# Designing an antibody against a TOBE domain protein

The target is a TOBE domain-containing protein from Sphingomonadaceae: MIEEADADGVTVRLPDGHAVRASVAGAAGATVTLGVRPEHLVPDAAGPFAGPVELFERLGPLSFAHLGARGAIGTVVAQLPGDRRVTLGETLAFGIAPDRVHLFGSDGRALPRLPA

The starting antibody Fv, with its heavy chain (HC) and light chain (LC) each numbered sequentially: VH: DVQLQESGPSLVKPSQTLSLTCSVTGDSITSGFWSWIRKFPGNRLEYMGYVDGSGNTFYNPSLKSRISITRDTSKNQYYLDLNSVTTEDTATYYCANERDGYWGQGTLVTVSA VL: DIVLTQSPATLSVTPGNSVSLSCRASQSIDAFLHWYQQKSHESPRLLIKYVYLRLSGIPSRFRGRGRGTRFRLSINSVETEDFGMYFCQQRLNLNSTFGGGTKLEIK

The two are predicted to dock like this:
């Protein structure tokens, strides 16, 4: 749900209580769906996308870590370098730049992006 | 209402190990990331490293093999050990939960003969 | 290491006026920049994450902007409680670094 909106974007409160900033136009109180691409997630101990690794896929030059869905967030998939070693159950955390966050309204349409 | 409190000696002799404790209340250290950061005279901040809720660590490469960050989940405490200290390690040491922006009050540790 | 250069080193302002603090990175850090405030005899307080995300309880007069290598923290209508040190921090990688700080003081 969008918690705050201003001229630079919106703050989205996730069901688990963490906040994400998105560079889109929107209205406080709106329920939205958040979309992120795995390659845009960056390892960050302070990041809002965190959880134990439940699945780890090695696909040649790339690897993908699937983080457990604790609460109502759902599964988060993050891309890692193919030579990165990750232990199942290890906790990873990721952040994302606000201009890489996509929000979709209840009609399935993407919220308008704000200029950089 | 998360609180972090540093404790330990305020004076350490050169070549000894600096050992500090961070006591955490209001949240469990079994989740999240629990850091040590220090501030030198002259306001320079240095990120030292962390231990996460699963016991994994990251250490600043500049501190290499001198640093160890450990925890005791039964006491909800985590620890800093910095080996072979010199006067250049004189600083105010903070423990922190960076995700939520909670820092301890800081403890000044002076390294002096 | 990613070097963060903050300017000016000291900024004197009369309460009620607005200011802008600069942080410049030696290489692109995208939007992985955070801002801290440290008042005298206090620990640092995280104000803003990821350039734009104000933490709970942070007044709306604090506003961040920037991307890549150039970032600014604006404080509209500075209040007496805002005086102190301000630091930027990059977290593009695990080896995080801080800027040297800007002291905001009463004119």
């Amino acid at each position: 749900m969008i918690e705050e909106a201003d001229a630079d974007g919106v703050t989205v409160r996730l069901p688990d209580g963490h906040a994400v900033r998105a560079s889109v136009a929107g209205a406080a109180g709106a329920t939205v769906t958040l979309g992120v691409r795995p390659e845009h997630l960056v390892p960050d101990a302070a990041g809002p996308f965190a959880g134990p690794v439940e699945l780890f896929e090695r696909l040649g030059p790339l690897s993908f870590a699937h983080l457990g869905a604790r609460g109502a967030i759902g599964t988060v998939v993050a891309q890692l370098p193919g030579d990165r070693r990750v232990t199942l159950g290890e906790t990873l955390a990721f952040g994302i730049a606000p201009d890489r966050v996509h929000l979709f309204g209840s009609d399935g349409r993407a919220l308008p992006r704000l200029p950089a | 209402d998360v609180q972090l409190q540093e404790s330990g000696p305020s004076l350490v002799k050169p070549s000894q190990t600096l050992s500090l404790t961070c006591s955490v209340t209001g949240d469990s250290i079994t989740s999240g990331f629990w850091s040590w950061i220090r501030k030198f005279p002259g306001n320079r901040l240095e990120y030292m490293g962390y231990v996460d809720g699963s016991g994994n660590t990251f250490y600043n490469p500049s501190l290499k093999s001198r640093i160890s960050i450990t925890r005791d989940t039964s006491k909800n405490q985590y620890y800093l050990d910095l080996n072979s200290v010199t006067t250049e390690d004189t600083a105010t040491y903070y423990c922190a939960n960076e995700r939520d922006g909670y820092w301890g009050q800081g403890t000044l540790v002076t390294v002096s003969a | 290491d990613i070097v963060l250069t903050q300017s000016p080193a000291t900024l004197s302002v009369t309460p009620g006026n607005s200011v802008s603090l600069s942080c410049r990175a030696s290489q692109s850090i995208d939007a992985f920049l955070h801002w801290y405030q440290q008042k005298s005899h206090e620990s640092p307080r995280l104000l803003i994450k990821y350039v734009y995300l104000r933490l709970s309880g942070i007044p709306s007069r604090f506003r961040g902007r920037g991307r890549g290598t150039r970032f600014r923290l604006s404080i509209n209508s500075v209040e007496t409680e805002d005086f102190g040190m301000y630091f930027c921090q990059q977290r593009l990688n695990l080896n995080s670094t801080f800027g040297g700080g800007t002291k905001l003081e009463i004119k």

All structures and binding outcomes here are computed predictions, with no affinity measurements behind them.

1. What happens on changing LC leucine 53 to aspartate and LC leucine 92 to tyrosine? The design ranks far lower. Leu53, in CDR-L2, rested against the target's Thr11 and Ala19, while Leu92, in CDR-L3, only grazed its Val42 and Pro43. The variant cannot be placed reliably. Burying a charge at 53 may be costly, but this round cannot separate the replacements.

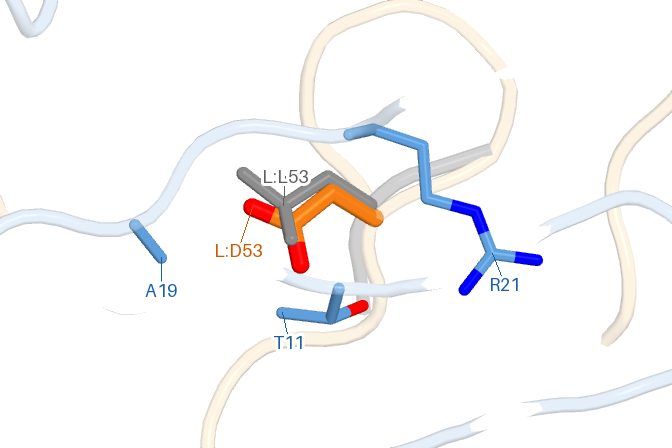
LC leucine 53 to aspartate, laid onto the earlier pose near Thr11, Ala19 and Arg21, with the old side chain gray, the new one orange and target residues blue. Throughout, dashed lines are the polar contacts of just the one model drawn; the text follows the consensus of the predictions, so the two can differ.

2. How does LC alanine 31 to serine fare? Predicted binding is about the same. This CDR-L1 residue keeps its contact with the target's Ala97 and adds Pro98, so either small side chain seems to fit. The starting design stays.

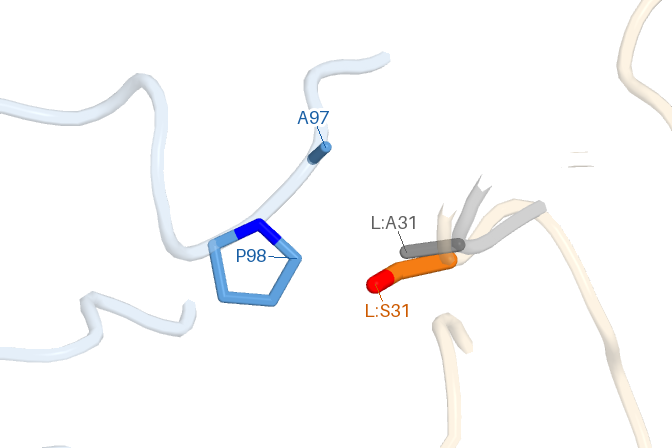
LC alanine 31 to serine, beside the target's Ala97 and Pro98.

3. What about LC asparagine 93 to threonine, in CDR-L3? Computed binding goes up, making this the best design so far. Neither residue consistently touches the target, though HC Glu98 now meets the target's Ala45. The branched threonine might influence loop shape, but the contacts give no direct explanation.

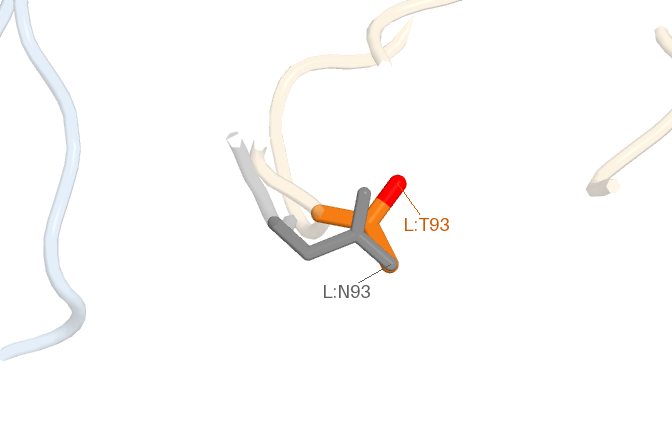
LC asparagine 93 to threonine, with no target residue close enough to draw.

4. What comes of HC aspartate 52 to serine together with LC leucine 92 to tyrosine? The pair gives a better predicted binder, and both are kept. Asp52, in CDR-H2, sat near the target's Glu90, an acid beside an acid. The neutral serine just brushes the target's Thr91, and neighboring HC Ser54 now nestles against Glu90 and Thr91, hydrogen bonding to the latter's backbone. LC Tyr92 leans on the target's Val42, as leucine did.

Relief of repulsion is a plausible cause, though neither replacement is tested alone. Since tyrosine is tolerated here, aspartate 53 becomes the likelier cause of the drop in round 1.

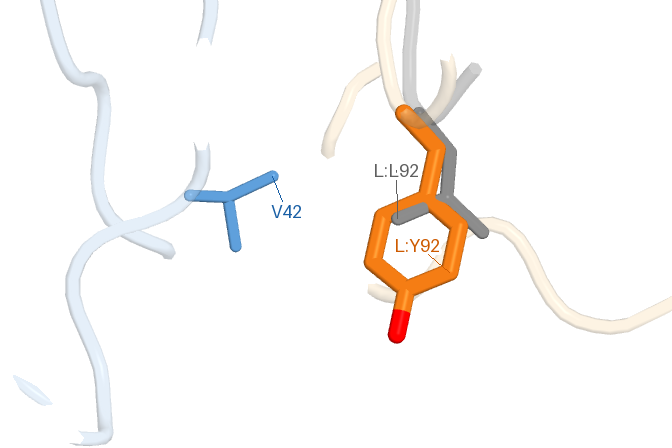
LC leucine 92 to tyrosine, beside the target's Val42.

5. Does HC serine 54 to threonine make a difference? The ranking barely moves, and serine stays. Threonine gives up some packing against the target's Thr91 but keeps the backbone hydrogen bond and the contact with Glu90. The hydroxyl these side chains share probably does the work.

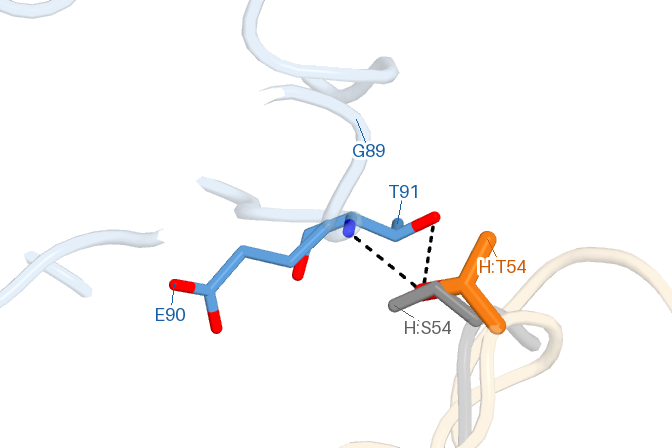
HC serine 54 to threonine, near the target's Gly89, Glu90 and Thr91.

6. What does LC tyrosine 50 to asparagine do? The design is predicted to bind far worse. This CDR-L2 tyrosine hydrogen bonded to the target's Asp44 and lay against its Pro48, Gly95 and Pro98. With asparagine, no dependable binding arrangement emerges. The short amide can form hydrogen bonds, but presumably lacks the ring's reach and broad surface.

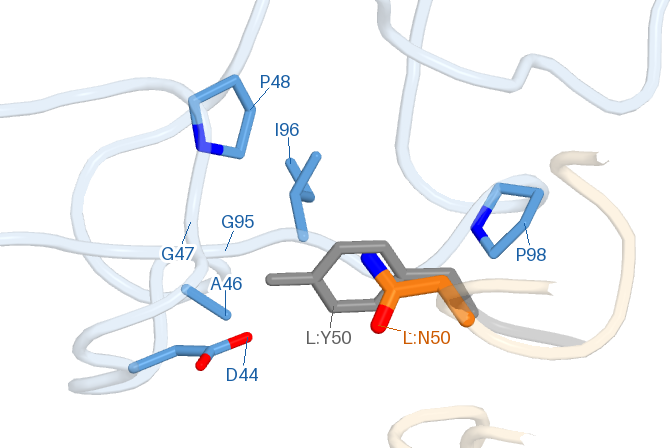
LC tyrosine 50 to asparagine, among target residues including Asp44, Pro48, Gly95 and Pro98.

7. And LC tyrosine 50 to leucine? By the model, this design is much less likely to bind. Leucine only skims the target's Asp44, Gly95, Ile96 and Pro98, and cannot make the hydrogen bond. HC Tyr50 also loses the target's Ala45, and HC Arg99 its hold on Gly47 and Pro48. The site appears to need both a flat ring and a polar tip, so tyrosine stays.

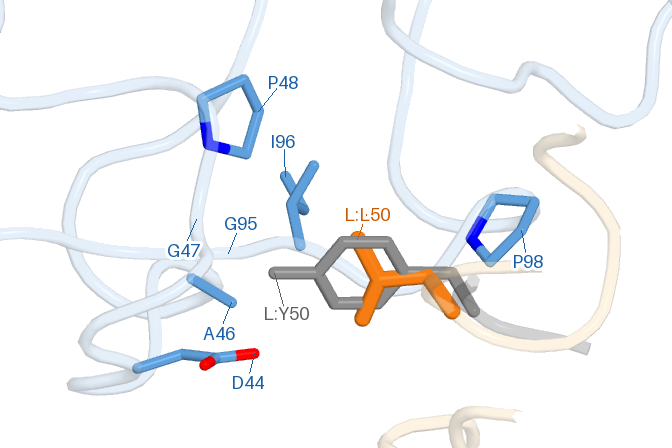
LC tyrosine 50 to leucine, among target residues including Asp44, Gly95, Ile96 and Pro98.

8. What follows from HC glycine 101 to alanine, in CDR-H3? The design ranks higher and becomes the best design so far. Position 101 has no lasting target contact either way, but its neighbors shift. HC Asp100 gains a hydrogen bond to the target's His18, and HC Arg99 trades packing against Pro48 for Gly47 and Ala50. Alanine is less flexible than glycine and may steady the loop in a useful shape.

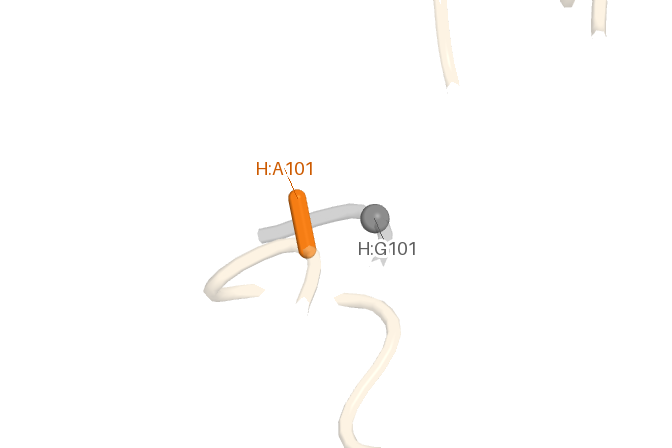
HC glycine 101 to alanine, with no target residue close enough to draw.

9. Does LC leucine 94 to glutamate matter? Computed binding holds roughly level, and leucine stays. Neither side chain engages the target consistently, which may be why this CDR-L3 position accepts a charge.

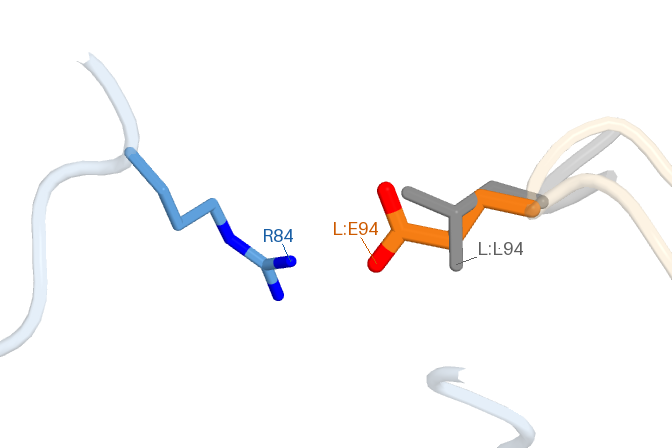
LC leucine 94 to glutamate, with the target's Arg84 nearby.

10. How does LC tyrosine 52 to proline turn out? It makes a poorer predicted binder and is dropped. The CDR-L2 tyrosine spanned the target's Asp8, Arg21 and Pro98, whereas proline loses Asp8. LC Lys49 and Tyr50 pick up contacts around the target's Ala46 and Gly47, but LC Arg54 loses its salt bridge to Asp6. Proline covers less surface and may also distort the loop.

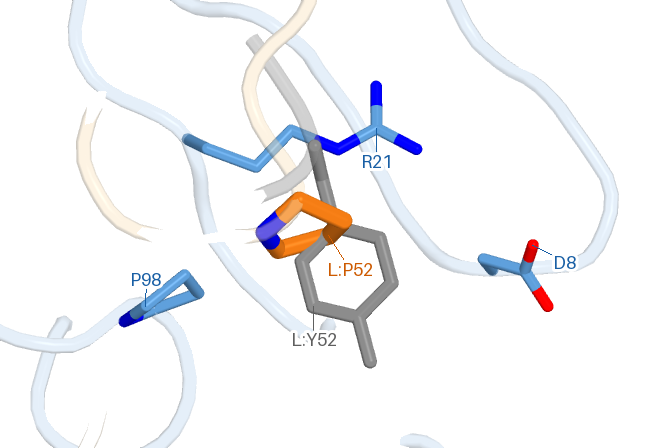
LC tyrosine 52 to proline, beside the target's Asp8, Arg21 and Pro98.

11. What about LC aspartate 30 to serine, in CDR-L1? It ranks about the same, so aspartate stays. The acid sat close to the target's Asp99, while serine lightly touches its Ala97. Removing like charges does not always pay, perhaps because water or nearby positive residues already soften the repulsion.

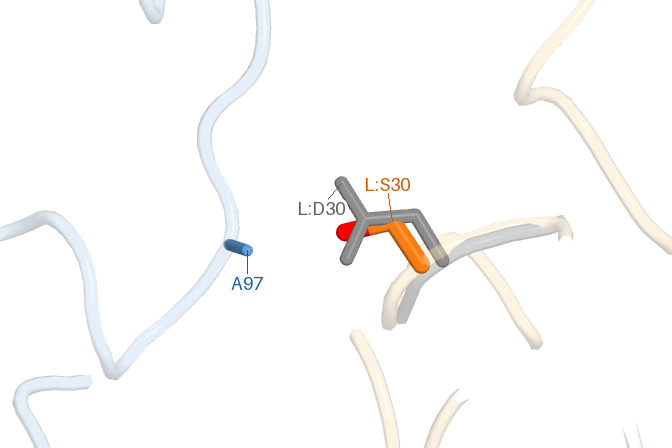
LC aspartate 30 to serine, near the target's Ala97.

12. What is the effect of HC phenylalanine 58 to leucine? Predicted binding is essentially unchanged, and phenylalanine remains. Neither residue at this CDR-H2 position holds on to the target. HC Arg99 loses its packing against the target's Gly47 at no evident cost.

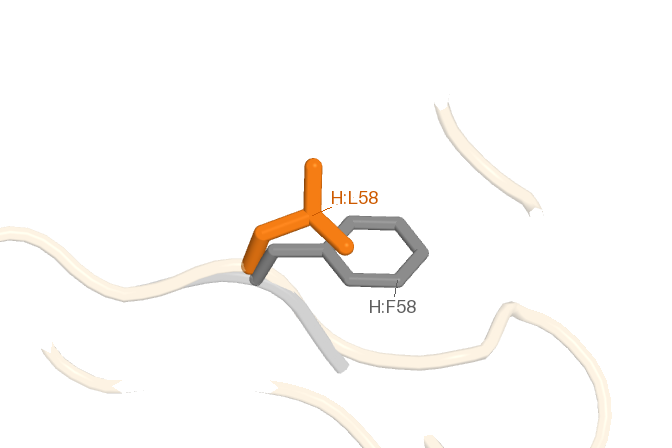
HC phenylalanine 58 to leucine, with no target residue close enough to draw.

13. How does HC glutamate 98 to aspartate compare? The two rank alike, and glutamate stays. In CDR-H3, it grazed the target's Ala46, while the shorter acid settles against Ala45. LC Arg91 loses its salt bridge to the target's Asp44 and HC Arg99 its packing against Gly47, so these changes may be minor or may offset the gain.

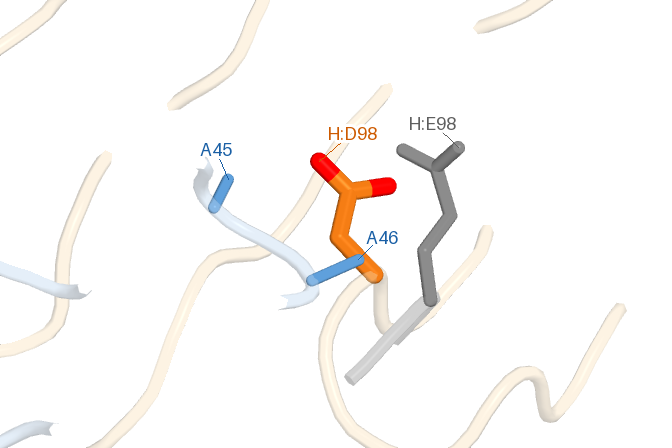
HC glutamate 98 to aspartate, near the target's Ala45 and Ala46.

14. What happens with HC serine 31 to threonine plus LC leucine 94 to glutamate? The design is about as likely to bind, by the model, and neither replacement is kept. Both positions lack persistent target contacts before and after, in keeping with round 9.

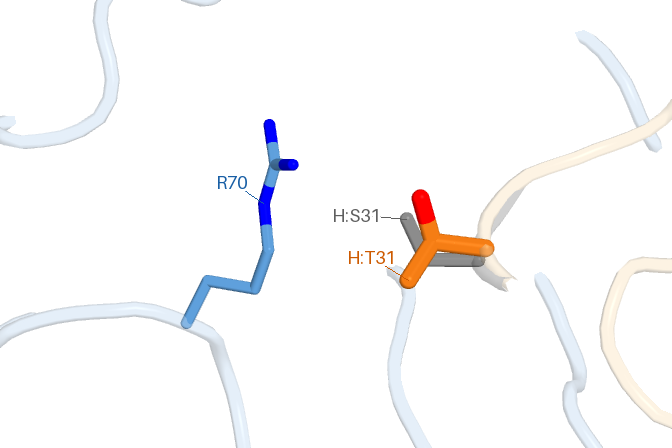
HC serine 31 to threonine, with the target's Arg70 nearby.

15. And HC serine 31 to glutamate? Computed binding shows no real change, so serine stays. Even this longer, charged side chain finds no regular partner on the target, suggesting that this CDR-H1 position lies outside the working interface.

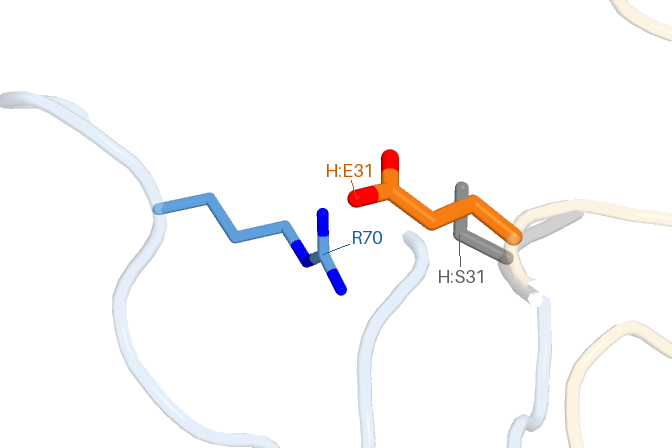
HC serine 31 to glutamate, with the target's Arg70 nearby.

16. What does LC phenylalanine 32 to methionine bring? It is a comparable predicted binder, and phenylalanine stays. Both cover the target's Val42, Gly95 and Ile96 from CDR-L1, so hydrophobic bulk seems sufficient. Surrounding contacts reshuffle: LC Asp30 gains a salt bridge to the target's Arg100, for example, while LC Tyr92 loses Val42.

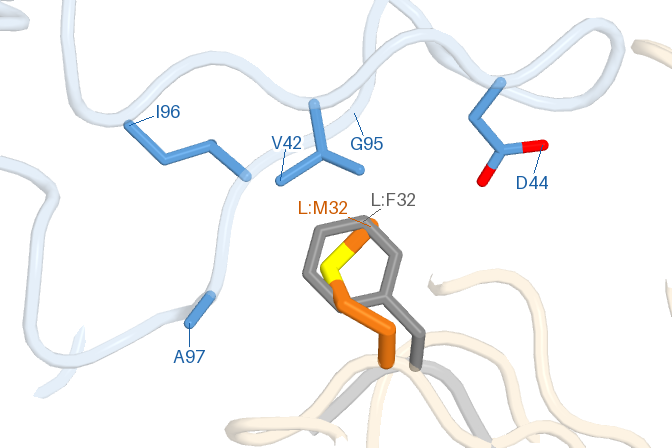
LC phenylalanine 32 to methionine, among target residues including Val42, Gly95 and Ile96.

17. Does HC asparagine 56 to serine change anything? The ranking is much the same, and asparagine stays. Both lie against the target's Glu90, so a smaller neutral, polar residue appears to serve equally well in this part of CDR-H2.

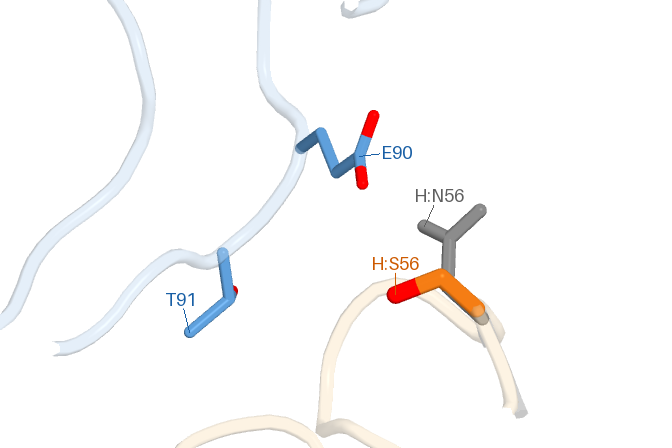
HC asparagine 56 to serine, near the target's Glu90 and Thr91.

The best design overall comes from round 8. It carries HC aspartate 52 to serine, HC glycine 101 to alanine, LC leucine 92 to tyrosine and LC asparagine 93 to threonine. It ranks far higher than the start, though its predicted interface is only moderately confident.

Its sequence is: VH: DVQLQESGPSLVKPSQTLSLTCSVTGDSITSGFWSWIRKFPGNRLEYMGYVSGSGNTFYNPSLKSRISITRDTSKNQYYLDLNSVTTEDTATYYCANERDAYWGQGTLVTVSA VL: DIVLTQSPATLSVTPGNSVSLSCRASQSIDAFLHWYQQKSHESPRLLIKYVYLRLSGIPSRFRGRGRGTRFRLSINSVETEDFGMYFCQQRYTLNSTFGGGTKLEIK

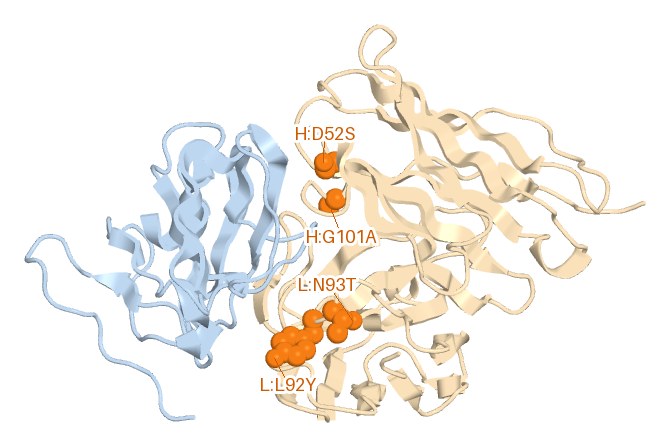
The final complex, with the target pale blue, the antibody pale orange and side chains that differ from the start as orange spheres.

So what does this target want? The predictions favor an aromatic CDR-L2: LC Tyr50 to reach the target's Asp44 and cover Pro48, Gly95 and Pro98, and LC Tyr52 to span Asp8, Arg21 and Pro98. LC 32 suits a sizeable hydrophobic residue, and LC 53 probably does too. Near the target's Glu90 and Thr91, they favor small neutral, polar residues at HC 52, 54 and 56. Threonine at LC 93 and alanine at HC 101 seem to help indirectly.

The modelled interface also rests on residues never varied here. HC Phe33 covers the target's Ala45 and Thr91 to Ala93, and HC Arg99 engages Asp16, His18 and Ala46 to Ala50. LC arginines 54, 63, 65, 67 and 91 pair with the target's acidic Glu4, Asp6, Asp8, Asp99 and Asp44.

The predictions argue against shrinking LC Tyr50 or putting proline at LC 52. Less certainly, since each was tested only alongside another replacement, they disfavor aspartate at LC 53 and HC 52.